# Antibody recognition of a protocadherin-16 cadherin domain

The target is a cadherin domain of human protocadherin-16: QAGSLDLQIDEEQPAGTLIGDISAGLPAGTAAPLMYFISAQEGSGVGTDLAIDEHSGVVRTARVLDREQRDRYRFTAVTPDGATVEVTVRVADINDHAPAF

The starting antibody Fv, numbered sequentially along each chain: VH: QVQLVQSGAEVKKPGASVKVSCKASGYTLTLYAIHWVRQAPGQGLEWMGYIDPGEGRTKYNEKFKGKATMTSDTSASTAYMELSSLRSDDTAVYYCARFEYLSSNLKVYWGQGTTVTVSS VL: DIVMTQSPSTLSASVGDRVTITCKASQSIYSYLAWYQQKPGKAPKLLISDASTLKSGVPSRFSGSGSGTEFTLTISSLQPDDFATYFCQQLYSDSRTFGQGTKLEIK

Co-folded model of the target and the binder:
Amino acid sequence: QAGSLDLQIDEEQPAGTLIGDISAGLPAGTAAPLMYFISAQEGSGVGTDLAIDEHSGVVRTARVLDREQRDRYRFTAVTPDGATVEVTVRVADINDHAPAF
Amino acid sequence: QVQLVQSGAEVKKPGASVKVSCKASGYTLTLYAIHWVRQAPGQGLEWMGYIDPGEGRTKYNEKFKGKATMTSDTSASTAYMELSSLRSDDTAVYYCARFEYLSSNLKVYWGQGTTVTVSS
Amino acid sequence: DIVMTQSPSTLSASVGDRVTITCKASQSIYSYLAWYQQKPGKAPKLLISDASTLKSGVPSRFSGSGSGTEFTLTISSLQPDDFATYFCQQLYSDSRTFGQGTKLEIK
Repeated sequence: QAGSLDLQIDEEQPAGTLIGDISAGLPAGTAAPLMYFISAQEGSGVGTDLAIDEHSGVVRTARVLDREQRDRYRFTAVTPDGATVEVTVRVADINDHAPAF
Repeated sequence: QVQLVQSGAEVKKPGASVKVSCKASGYTLTLYAIHWVRQAPGQGLEWMGYIDPGEGRTKYNEKFKGKATMTSDTSASTAYMELSSLRSDDTAVYYCARFEYLSSNLKVYWGQGTTVTVSS
Repeated sequence: DIVMTQSPSTLSASVGDRVTITCKASQSIYSYLAWYQQKPGKAPKLLISDASTLKSGVPSRFSGSGSGTEFTLTISSLQPDDFATYFCQQLYSDSRTFGQGTKLEIK
């Protein structure tokens, strides 16, 4: 059974900034697991730019992110029971929050 | 490069306490838990517990509750483990470690170990 | 509370021998098992993660297998550098418990 989770973080936030929690994307009726299997494509930046706690499911920045270098990250989290969450982390331009007039 | 550097060897008398430090570099301390592992002379590795500085959470192996206290100072990028009421059987090497799983690949970063000797 | 039971405690063998070390978990840990090699005075060296995935730079004579509750580390042809103590560790729970170790000694 599959779920999806779309998260957003502003660029230029300090390392350690909270992005989200994988459990929010678990399919309905799925208990929070003791551990997630985290899978990401080599070269995607997930292993270098994000910090993912495989037990709690908490996702944070691992360094200061630069949207011009990379504007999104994708990874899959799998529970031991086989449920999946496809996670996308979008990096927002800090100017994206400015009023459009 | 991720690196964990521990404080130096300690010689203590029974009844004293000792505080071992584990300074993290190459990453932000709050991103990962720091685990502590004990190895008595000629013995195996014993998991003692962890501190998760980002969540402010600790978990202890029941054997070490009341003996060990794990803390951190995020401004100093340092985790600590304090052992109280030392006895001769607390003589051991104490390691700090960081564990990370990604894509079925485990990464482990060990401190160099801190020898604590308790003798009368 | 996941207990890891490792056997044998001590193993005597000669260069060129094939050896097998077993690790049992008190409950299913799926494939979340690592094997370490430790030499005196040094921190443990990770050999195998995820029960069977050989770490970069580890000789191919090392292999791991198993899932669920029973796991093995095999060295297909012992070399002099392989005489050391070996530990399994479960990583399924956040309580990173170890087996008690197997000392591999020269016969």

All structures and binding outcomes here are computed by a structure prediction model, and none comes from an assay.

## The loops facing the target's strands

The first variant, heavy-chain T28L + S103H with light-chain Y30H + D94N, is predicted to bind worse than the starting design, which remains the current lead. Heavy-chain S103 normally hydrogen-bonds to the backbones of target I38 and A40, a close approach that a bulkier histidine may disturb. The variant cannot be placed reliably on the target, however, and no single replacement can be blamed.

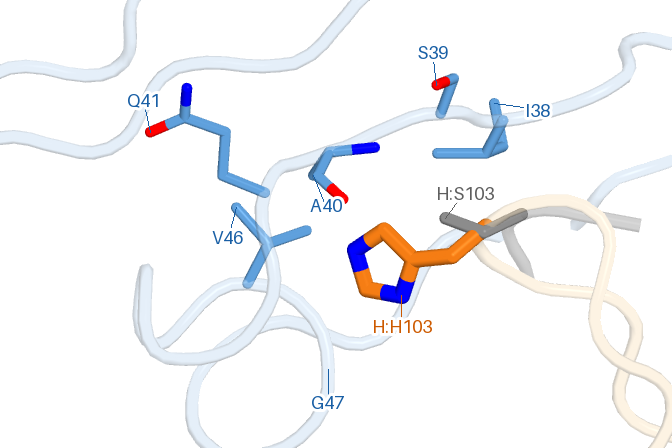
Heavy-chain S103H near target I38, S39 and A40, with the old side chain gray, the new one orange and target residues blue. Each close-up shows one of several predicted models, with close polar atoms joined by dashes; the discussion ignores those that don't recur across predictions.

Heavy-chain E100Q is predicted to bind better and becomes the current lead. The glutamate only grazes target G47, whereas the glutamine hydrogen-bonds to its backbone. An amide can donate a hydrogen bond to a carbonyl and a carboxylate cannot, which plausibly explains the gain, even though heavy-chain L31 loses its packing against target R60.

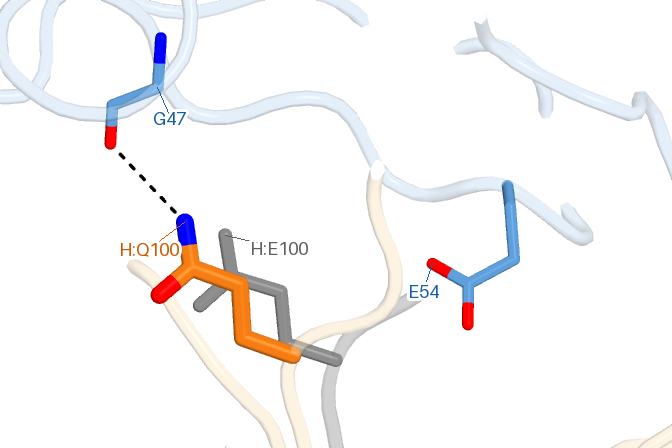
Heavy-chain E100Q with target G47 and E54.

With heavy-chain L31F and light-chain Y30R + S93D + D94E, the antibody is predicted to bind far worse. In the current lead, heavy-chain L31 rests on target A51 and A62, and light-chain Y30 on target F37 and P80. Both nonpolar patches are altered at once, but no dependable structure emerges to show which replacement matters.

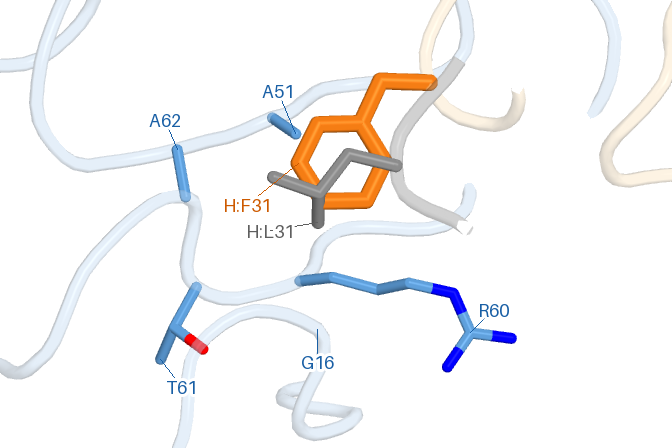
Heavy-chain L31F with target A51, R60 and A62.

Heavy-chain D52R is predicted to bind about as well as the current lead and is not kept. It turns a like-charge encounter with target D53 into a salt bridge. The lack of benefit may reflect how little an exposed ion pair gains over the same charges surrounded by water.

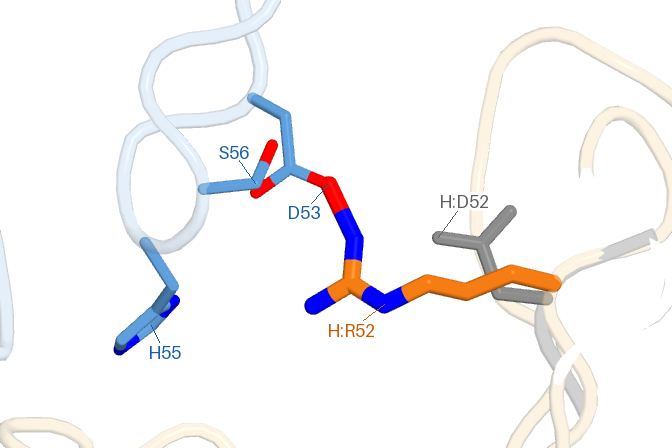
Heavy-chain D52R with target D53, H55 and S56.

The light-chain Y30V variant is predicted to bind worse. Tyrosine lies against target F37 and P80, while valine holds no lasting contact, probably because it is too short to reach them.

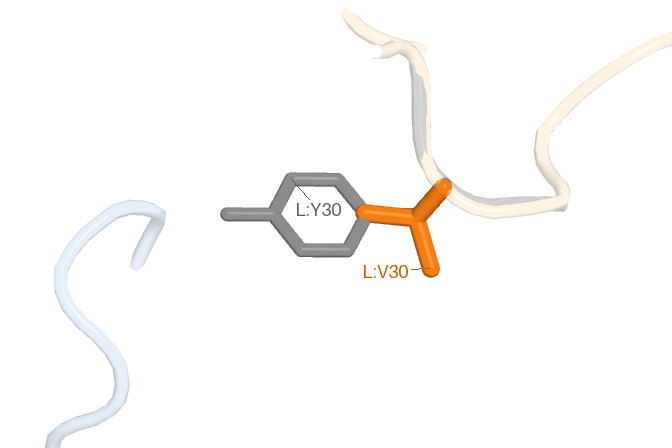
Light-chain Y30V, with the old binder laid onto the new pose and no target residue near enough to draw.

## CDR-H3 and the flanking loops

Combining heavy-chain T28F + Q100Y + L102F with light-chain S93Y gives a variant predicted to bind far worse. It replaces both the glutamine bonded to target G47 and the leucine seated on target I38. Four new aromatic rings may crowd the interface, though the modelled complex is too uncertain to confirm this.

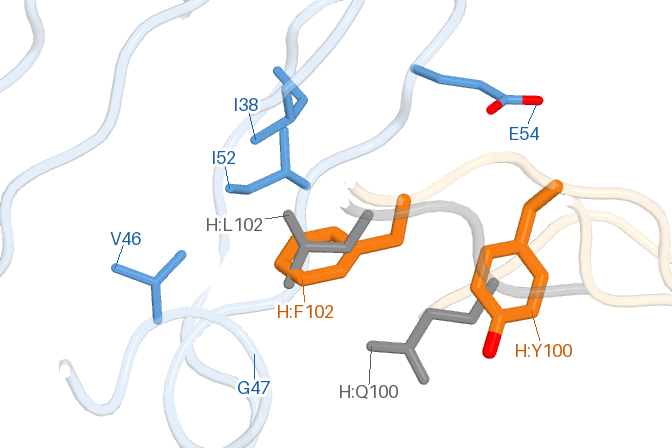
Heavy-chain Q100Y + L102F with target I38, V46, G47 and I52.

Heavy-chain T28M leaves predicted binding essentially unchanged and is set aside. In CDR-H1, methionine settles against target A15, which threonine only brushes. An alanine offers little surface to bury, so the added contact may be worth little.

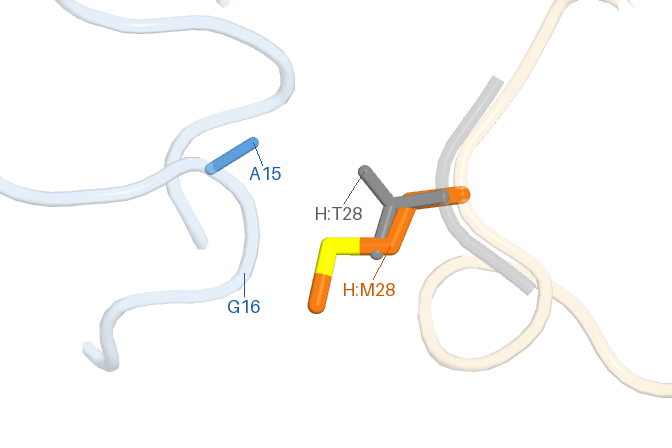
Heavy-chain T28M with target A15 and G16.

With heavy-chain Y101H, the antibody is predicted to bind better, and this variant becomes the current lead. Tyrosine makes only marginal contact with target E54, while histidine both lies against it and hydrogen-bonds to it. The smaller ring appears to hold a donor at a suitable distance from this acidic residue.

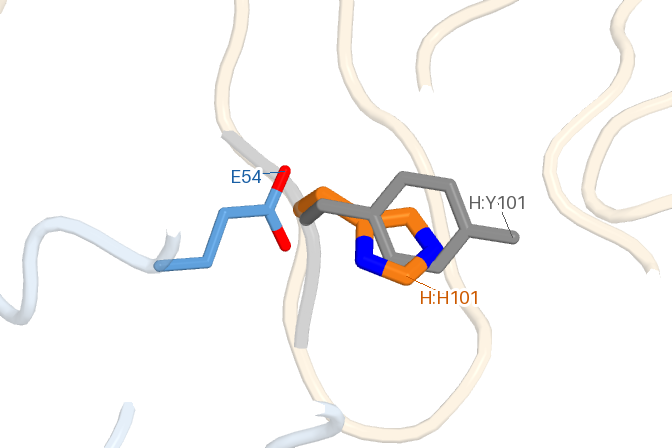
Heavy-chain Y101H with target E54.

Heavy-chain T28L + L102I with light-chain Y30R + L91I is predicted to bind far better, and all four replacements pass into the current lead. Heavy-chain L28 makes fuller contact with target A15, and heavy-chain I102 retains the leucine's partners, target I38 and V46. Light-chain R30 trades aromatic packing for a hydrogen bond to the backbone of target P80, a role suited to a long, flexible donor. Light-chain position 91 stays at the fringe.

Elsewhere, heavy-chain E55 gains a salt bridge to target R60, while hydrogen bonds from heavy-chain G54, E55 and H101 to target R60, S56 and E54, respectively, disappear. No replacement can take the credit alone, and two of them also occur in earlier combinations that fare poorly.

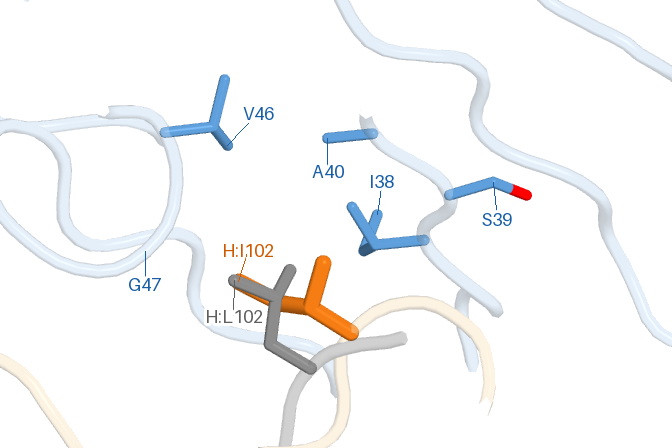
Heavy-chain L102I with target I38, A40 and V46.

## Around target A51 to A62

Heavy-chain L31E is predicted to bind about the same and is not carried forward. Leucine covers target A51, R60 and A62, but glutamate keeps only A51, and the salt bridge from heavy-chain E55 to target R60 is lost. Other shifts may compensate: that same E55 no longer sits close to the like-charged target D53, the heavy-chain H101 backbone bonds to target E54, and light-chain D94 meets target L34.

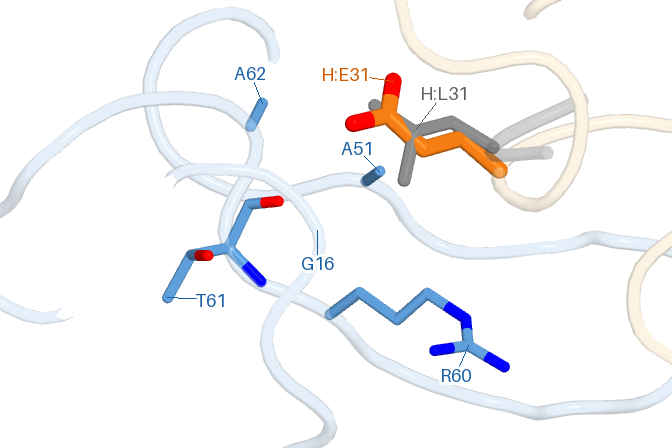
Heavy-chain L31E with target A51, R60 and A62.

A variant carrying heavy-chain L31M + Y50L + Q100Y and light-chain D94F is predicted to bind worse. The methionine adds target A15 and G16 but leaves R60, and the leucine stays on target H55. The new tyrosine bonds to the target backbone at I52 instead of G47, while the phenylalanine exchanges target M35 and H55 for L34. Heavy-chain I102 also loses target V46. A weaker hold on the target's V46–G47 helical segment may outweigh the new contacts, though the effects cannot be separated.

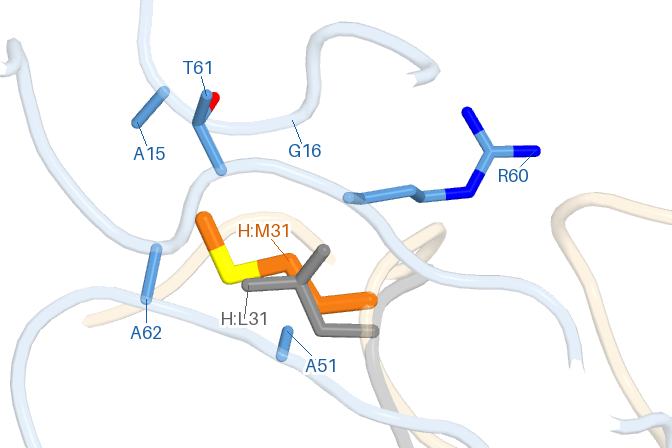
Heavy-chain L31M with target A15, G16, A51 and A62.

Heavy-chain H101R yields an antibody predicted to bind worse. Histidine in the current lead only skims target I38 and E54. Arginine forms a salt bridge with target E54, lies along F37 and bonds to the Y36 backbone. Meanwhile, heavy-chain E55 releases target V58 and R60 as heavy-chain R57 engages target D53 and H55. Accommodating the longer side chain may carry a cost, but the contacts do not clearly explain the result.

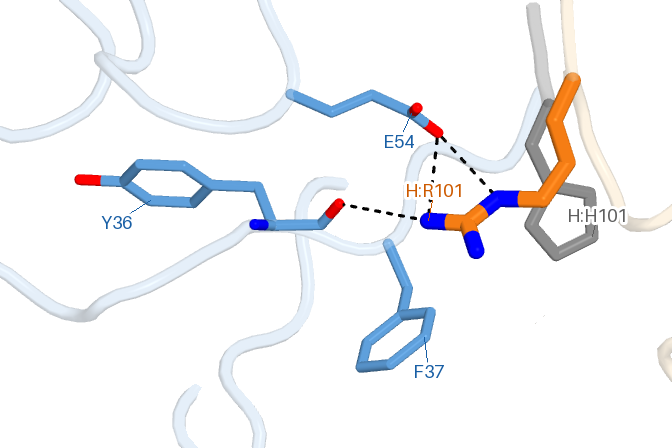
Heavy-chain H101R with target Y36, F37 and E54.

After heavy-chain Y50Q, the antibody is predicted to bind far worse. The CDR-H2 tyrosine supports target H55, whereas glutamine finds no stable partner, and heavy-chain E55 loses target V58 and R60. A flexible amide seems a poor substitute for a broad packing surface beside the histidine ring.

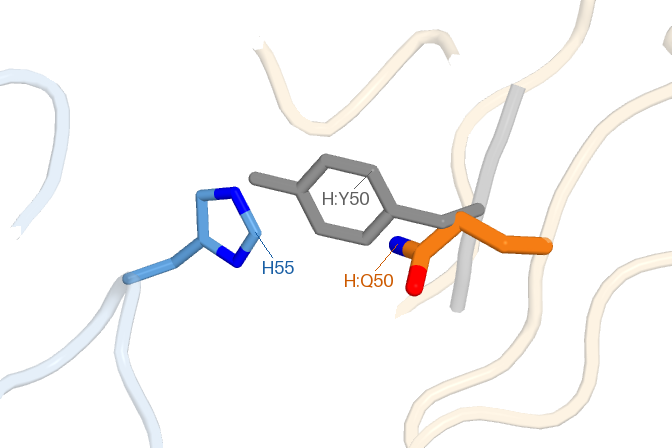
Heavy-chain Y50Q with target H55.

## The base of CDR-H3 and the light-chain side

Heavy-chain F99P is predicted to bind far worse than the current lead. Phenylalanine hardly reaches target E54, so lost contact is an unlikely cause. Proline restricts the backbone and removes its amide hydrogen, which could distort CDR-H3, but there is no trustworthy pose in which to check.

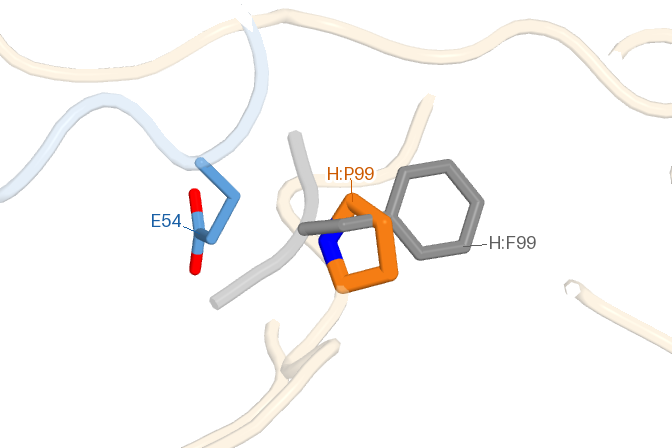
Heavy-chain F99P with target E54.

With light-chain Y32W, predicted binding is far worse. Either ring rests against target F37, but heavy-chain I102 loses target V46. The larger indole may displace the neighbouring CDR-H3, although that one lost contact hardly accounts for so large a drop.

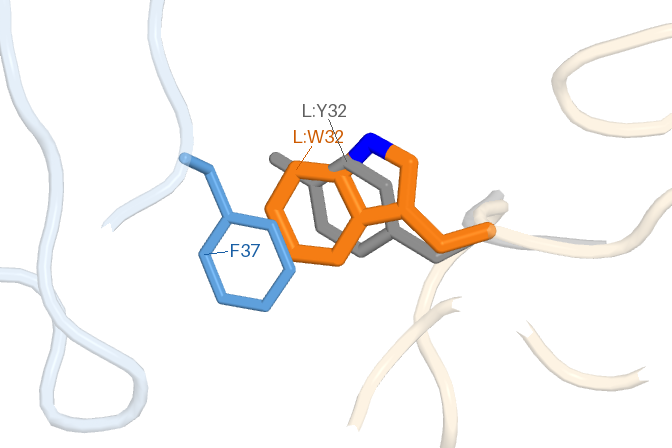
Light-chain Y32W with target F37.

Heavy-chain L28I + D52Q together with light-chain R30Y + I91L is predicted to bind far worse. The isoleucine keeps target A15, and the glutamine removes a like charge beside target D53 while scarcely contacting it. The restored tyrosine rests on target P80 without arginine's hydrogen bond, and the leucine remains peripheral. Heavy-chain R57 gains a salt bridge to target D53, but heavy-chain E55 and I102 lose target R60 and V46, respectively. These losses may act together.

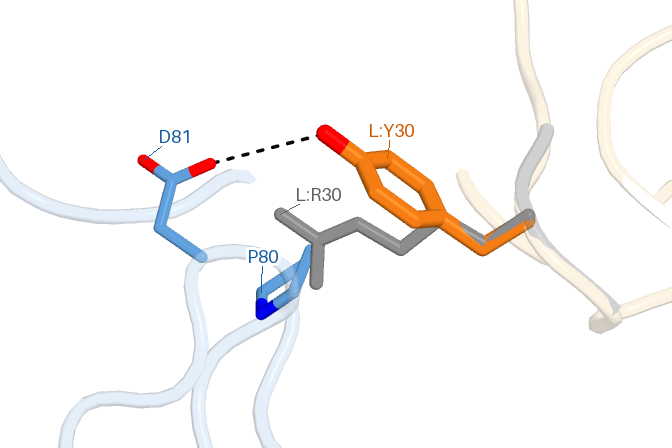
Light-chain R30Y with target P80 and D81, the old binder laid onto the new pose.

## The whole interface

The best design overall carries heavy-chain T28L + E100Q + Y101H + L102I and light-chain Y30R + L91I. It is predicted to bind far better than the starting design, and its interface is modelled with confidence.

Its sequence: VH: QVQLVQSGAEVKKPGASVKVSCKASGYLLTLYAIHWVRQAPGQGLEWMGYIDPGEGRTKYNEKFKGKATMTSDTSASTAYMELSSLRSDDTAVYYCARFQHISSNLKVYWGQGTTVTVSS VL: DIVMTQSPSTLSASVGDRVTITCKASQSIRSYLAWYQQKPGKAPKLLISDASTLKSGVPSRFSGSGSGTEFTLTISSLQPDDFATYFCQQIYSDSRTFGQGTKLEIK

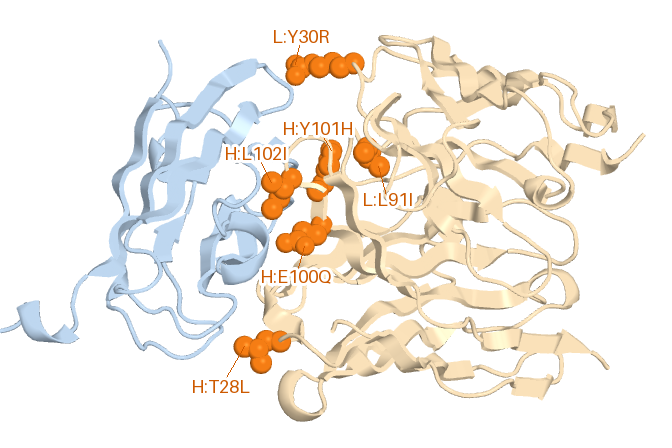
The final complex, with the target pale blue, the binder pale orange and side chains that differ from the start as orange spheres.

The predictions favor a CDR-H3 that fits closely against the target backbone. On the heavy chain, that means a neutral amide at 100 for target G47, histidine over tyrosine or arginine at 101 near target E54, an aliphatic side chain at 102 spanning target I38 and V46, and serine retained at 103. Every reliably modelled variant that loses the V46 contact is predicted to bind worse.

Around this core, the predictions favor tyrosines at heavy-chain 50 and light-chain 32, against target H55 and F37. Light-chain 30 appears to need enough length to reach target P80, and light-chain R96 supplies a salt bridge to target E54. Heavy-chain 28, 31 and 52 each tolerate the single replacement tried there.

They disfavor proline at heavy-chain 99, glutamine at heavy-chain 50, tryptophan at light-chain 32, valine at light-chain 30, and several added aromatic rings at once. A new salt bridge to target D53 or E54 is not enough by itself to improve predicted binding.